# Binder mutations against lincosamide nucleotidyltransferase

The target is lincosamide nucleotidyltransferase A/C/D/E from Actinomycetes.

Target sequence: MEGSEVARIAAWLAARGVVYQCNGGWAVDALVGRQTRPHGDLDVFLDAAAVADAVAWLEQDGYGVAEDWLPVRVELRAEGRAVDPHPMRLEPNGDGVQALLDGGSIVHPVASRTIGRVAGFPVVVADAARLIALRAGYELRAVDRHDLALLRSLEAAPTTT

Starting minibinder: MSPFEQLLRVLSRVDPDNLTPEEREEIRQAFHQFTMSPGSSIEEALEILQVFGVTDVDPSNPKEVKEEFIKYINKLIYEN

All structures and binding changes here are computed predictions, not measurements.

## Loops and the second helix

Step 1. What does the loop mutation N61D do?

Result: Predicted binding is about the same. Neither Asn61 nor Asp61 keeps contact with the target. The starting design remains the template, the best design so far, on which each step builds.

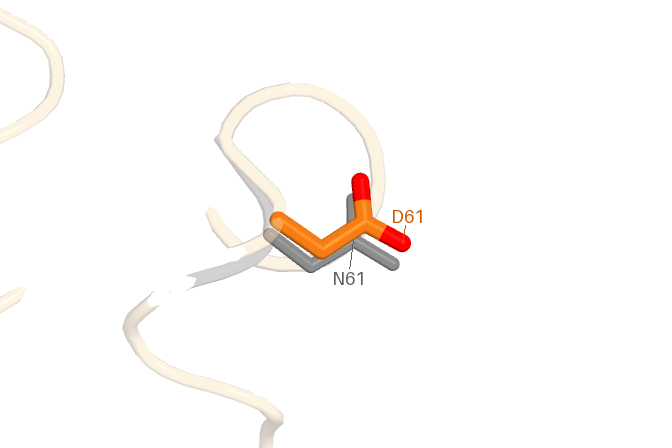
N61D has no target residue nearby; close-ups show old side chains in gray, new ones in orange and target residues in blue. The close-ups each come from a single predicted structure, whose polar contacts are dashed; the text goes by what most predictions agree on, which may be fewer bonds.

Step 2. How does F34V/S41A/N74F, spanning helix 2, the following loop and helix 4, fare?

Result: The modelled interaction gets weaker. Val34 loses the packing of Phe34 against target Trp69, and Phe74 loses the hydrogen bond from Asn74 to the target's Leu101 backbone. Ala41 adds contacts with target Glu67 and Trp69, apparently without compensating. No single mutation can be blamed.

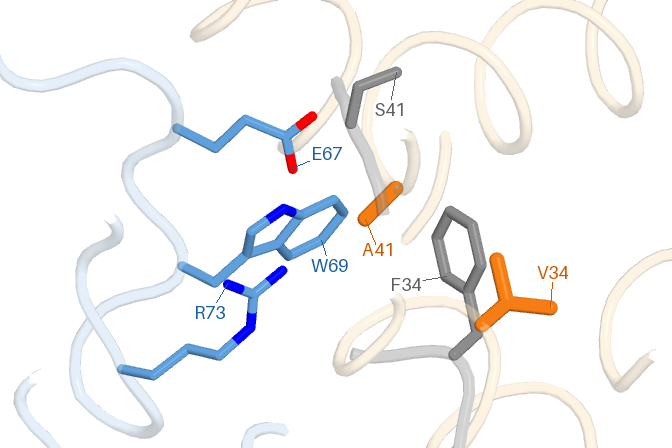
S41A and F34V beside target Glu67, Trp69 and Arg73.

Step 3. What follows from T35D in helix 2?

Result: Predicted affinity is far lower. Asp35 gains a salt bridge to target Arg73 but gives up threonine's packing on target Trp69, while binder His32 lets go of target Asp102. Burying a charge beside target Leu101 may cost more than the bridge returns.

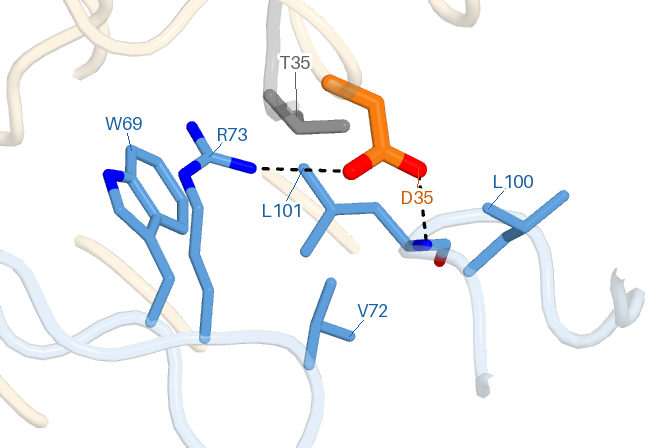
T35D among target Trp69, Arg73 and Leu101.

Step 4. What happens with R28Q/M36I/K66I, in helices 2 and 4?

Result: This variant is predicted to bind far worse. In the template, Arg28 and Lys66 form salt bridges with target Asp102 and Asp68, respectively, and Met36 rests on target Phe45 and Ile106. The variant cannot be placed reliably, so removal of the positive charges is only a plausible cause.

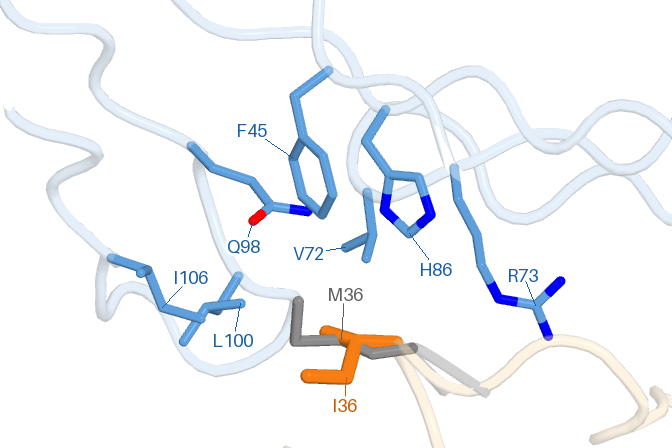
M36I near target Phe45, Val72 and Ile106.

Step 5. What does M36Q do at the end of helix 2?

Result: Predicted affinity holds steady, and the template stays. Gln36 lies against target Val72 instead of Phe45 and Ile106, suggesting that methionine's particular hydrophobic contacts are dispensable.

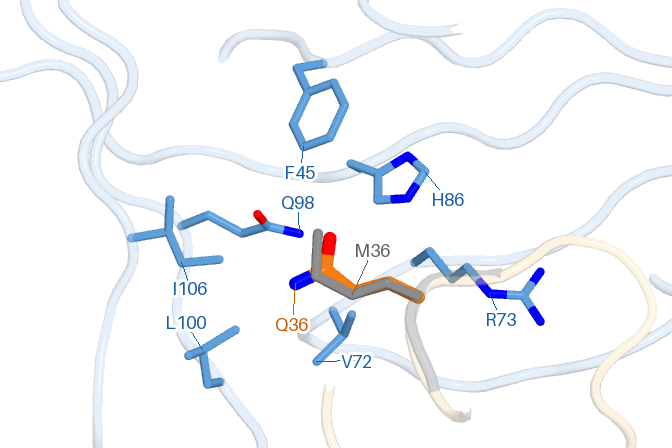
M36Q with target Phe45, Val72 and Ile106.

Step 6. How does K66E in helix 4 compare?

Result: Predicted binding is far weaker. Binder Lys66 pairs with target Asp68, hydrogen-bonds to the target backbone at Asp68 and Leu70, and lies along the intervening Trp69. Glutamate cannot donate those bonds and would probably repel Asp68, though the variant's position is too uncertain to show this.

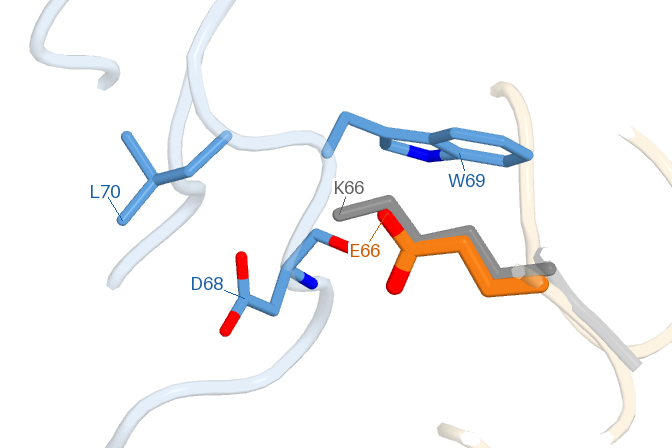
K66E beside target Asp68, Trp69 and Leu70.

## The first two helices and the loop beyond

Step 7. What is the effect of R9G in helix 1?

Result: The modelled interaction is essentially unchanged. Neither arginine nor glycine engages the target consistently here, and the template keeps Arg9.

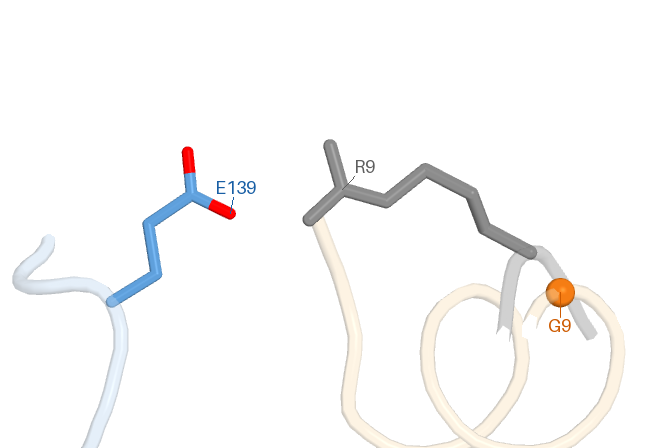
R9G with target Glu139.

Step 8. What comes of H32N in helix 2?

Result: The design is predicted to bind better and becomes the template. Asn32 keeps the hydrogen bond to target Asp102 but sheds histidine's packing on it and on target Leu100. Binder Arg28 and Phe31 now pack against Asp102, although binder Tyr78 loses its hydrogen bond there. The smaller side chain may let helix 2 settle against this target loop.

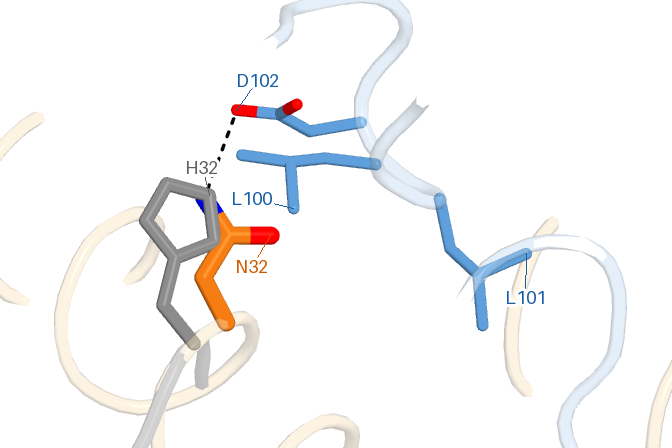
H32N beside target Leu100, Leu101 and Asp102.

Step 9. What about R28H, a turn earlier on that helix?

Result: The modelled interaction gets much weaker. His28 still touches and hydrogen-bonds to target Asp102, but arginine's salt bridge is gone. Since histidine is mostly neutral, the charge appears to be what matters.

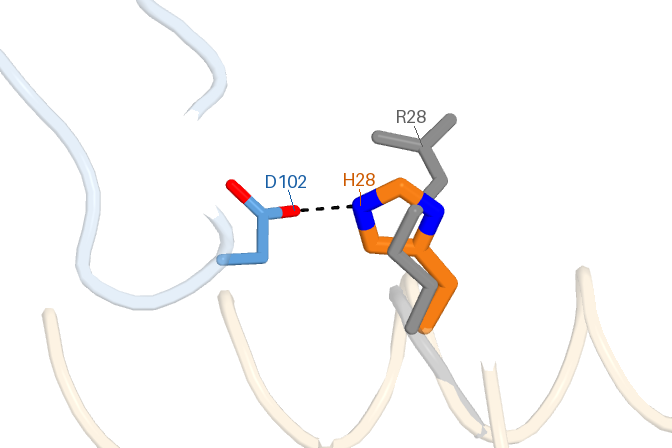
R28H facing target Asp102.

Step 10. How does P38R, in the loop after helix 2, fare?

Result: Predicted binding stays level, so the template is unchanged. Pro38 rests on target Asp41; Arg38 adds a salt bridge to it and reaches target Glu75 and Asp84. The nearby positive charge of target Arg77 and a lost backbone hydrogen bond between binder Ser40 and target Arg73 may offset these gains.

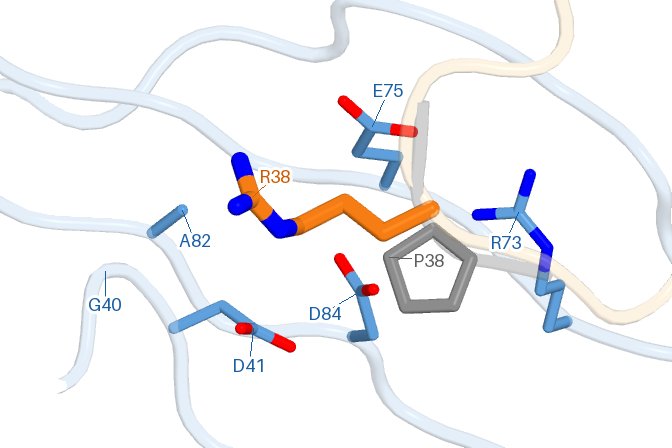
P38R among target Asp41, Glu75 and Asp84.

Step 11. What does F31L do in helix 2?

Result: This is expected to be a weaker binder. Phe31 lies against target Leu101 and Asp102, whereas Leu31 only grazes Asp102. Leucine is also hydrophobic but seems to lack the ring's reach.

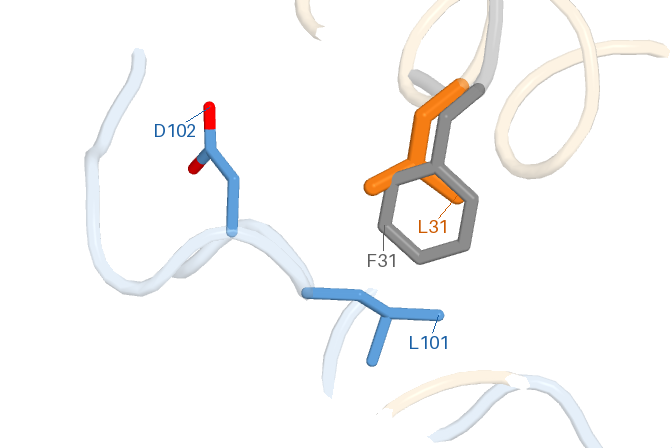
F31L next to target Leu101 and Asp102.

Step 12. What happens with Q6R/P38R/I70V, spread over helix 1, a loop and helix 4?

Result: Predicted affinity is higher, and all three mutations enter the template. Arg6 forms a salt bridge with target Glu139, where glutamine had no lasting contact. Arg38 again pairs with target Asp41, and Val70 preserves isoleucine's packing on target Leu101. P38R alone was neutral, which points to the other mutations or the combination without singling one out.

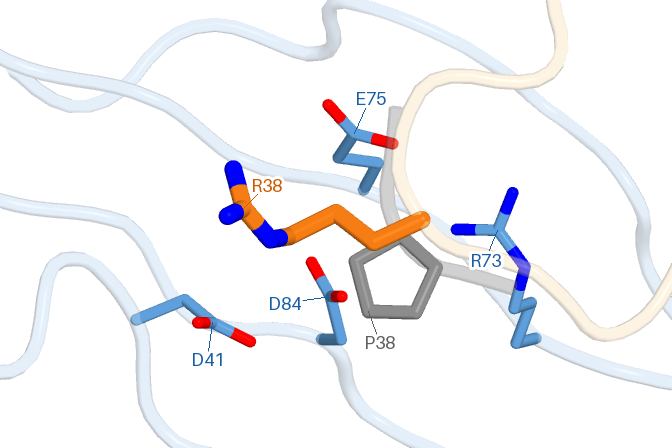
P38R with target Asp41, Arg73, Glu75 and Asp84.

## The loop leading into helix 3

Step 13. How does R6N/T20S/S41T, in helix 1 and two loops, compare?

Result: Predicted affinity is similar, and the template stands. Asn6 loses the bridge to target Glu139, binder position 20 remains out of contact, and Thr41 packs against target Glu67. The Arg6 bridge therefore looks nonessential, unless the other mutations compensate.

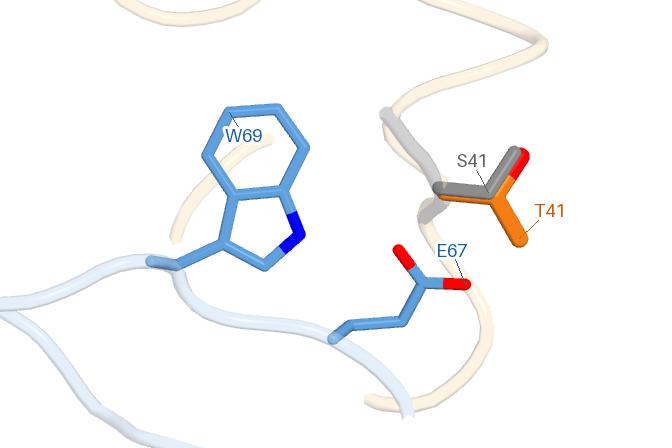
S41T beside target Glu67 and Trp69.

Step 14. What does the loop mutation S40Q do?

Result: Predicted binding is weaker. Gln40 keeps serine's backbone hydrogen bond to target Trp69 and adds one to target Arg73, while binder Arg6 parts from target Glu139. That loss was tolerated in step 13, so the contacts offer no clear explanation.

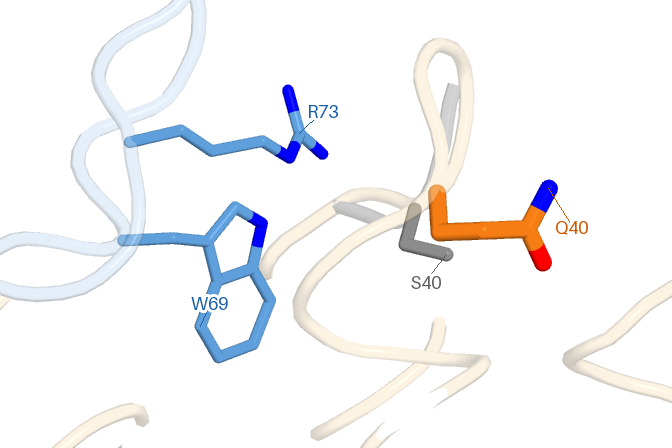
S40Q near target Trp69 and Arg73.

Step 15. What does S41T do alone?

Result: The design is predicted to bind about as well as the template, which keeps Ser41. Threonine rests on target Glu67, which serine only brushes, while binder Gln33 loses contact with target Tyr138. Either small side chain seems acceptable.

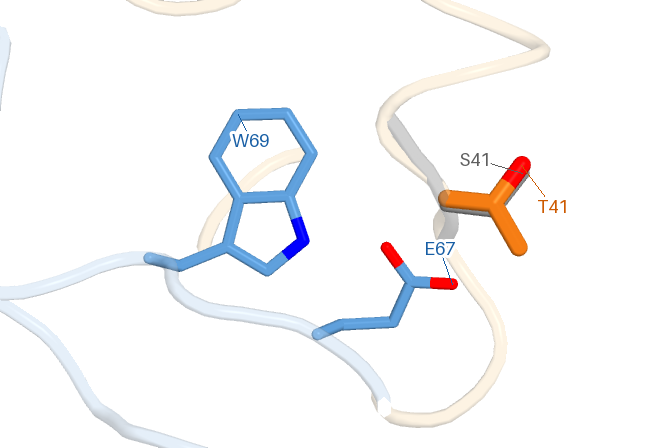
S41T with target Glu67 and Trp69.

## Along the face of helix 2

Step 16. What follows from Q33Y/T35F/R38G, in helix 2 and the adjoining loop?

Result: Predicted affinity is lower. Tyr33 retains contact with target Tyr138, and Phe35 extends threonine's packing to target Val72 and Leu100. Gly38 forfeits the bridge to target Asp41, and binder Met36 loses a backbone hydrogen bond to target Arg73. The bulky Phe35 may shift the helix, or glycine may loosen the loop; the effects cannot be separated.

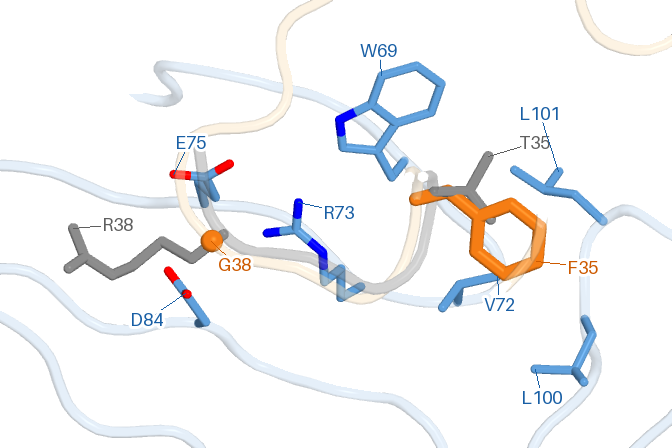
T35F and R38G among target Trp69, Val72, Arg73, Glu75 and Leu100.

Step 17. How does R28L/Q33R/F34L in helix 2 fare?

Result: The variant is expected to be a far weaker binder. Leu28 touches target Asp102 without a salt bridge, Leu34 loses the contact with target Trp69, and Arg33 still meets target Tyr138. The losses echo steps 9 and 2, though their individual shares are unknown.

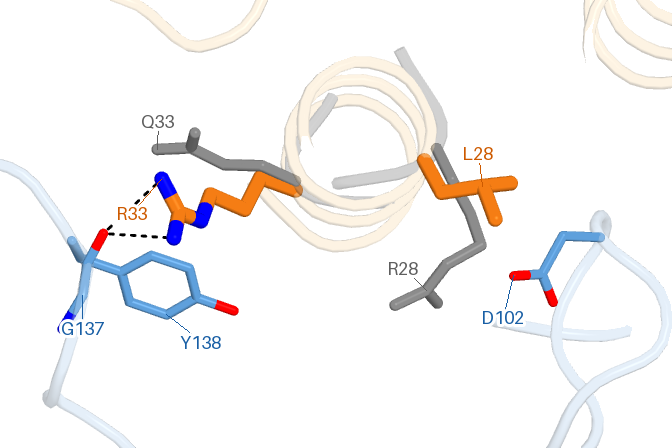
Q33R and R28L near target Asp102, Gly137 and Tyr138.

## The whole interface

The best design is the template from step 12. It carries Q6R/H32N/P38R/I70V and is predicted to bind far better than the start, with a confidently modelled interface.

Final sequence: MSPFERLLRVLSRVDPDNLTPEEREEIRQAFNQFTMSRGSSIEEALEILQVFGVTDVDPSNPKEVKEEFVKYINKLIYEN

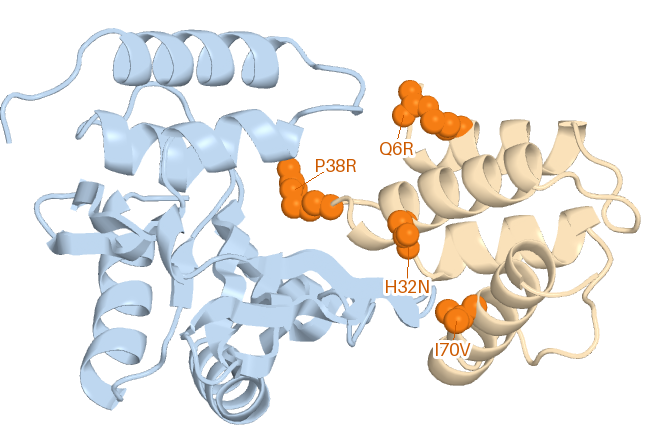
The final complex, with the target pale blue, the binder pale orange and side chains that differ from the start as orange spheres.

The predictions favor positive side chains at binder positions 28 and 66, facing target Asp102 and Asp68. They also favor a compact hydrogen-bonding asparagine at 32, an aromatic ring at 31 against target Leu101, and a small, uncharged threonine at 35 between target Trp69 and Leu101. Binder Phe34 on target Trp69 probably helps too, although it was changed only in combination.

Binder positions 36, 38 and 41 tolerate some variation, and an added salt bridge does not guarantee stronger predicted binding. The predictions argue against removing the charge at 28, placing an acid at 35 or 66, trading the ring at 31 for leucine, or enlarging Ser40 to glutamine.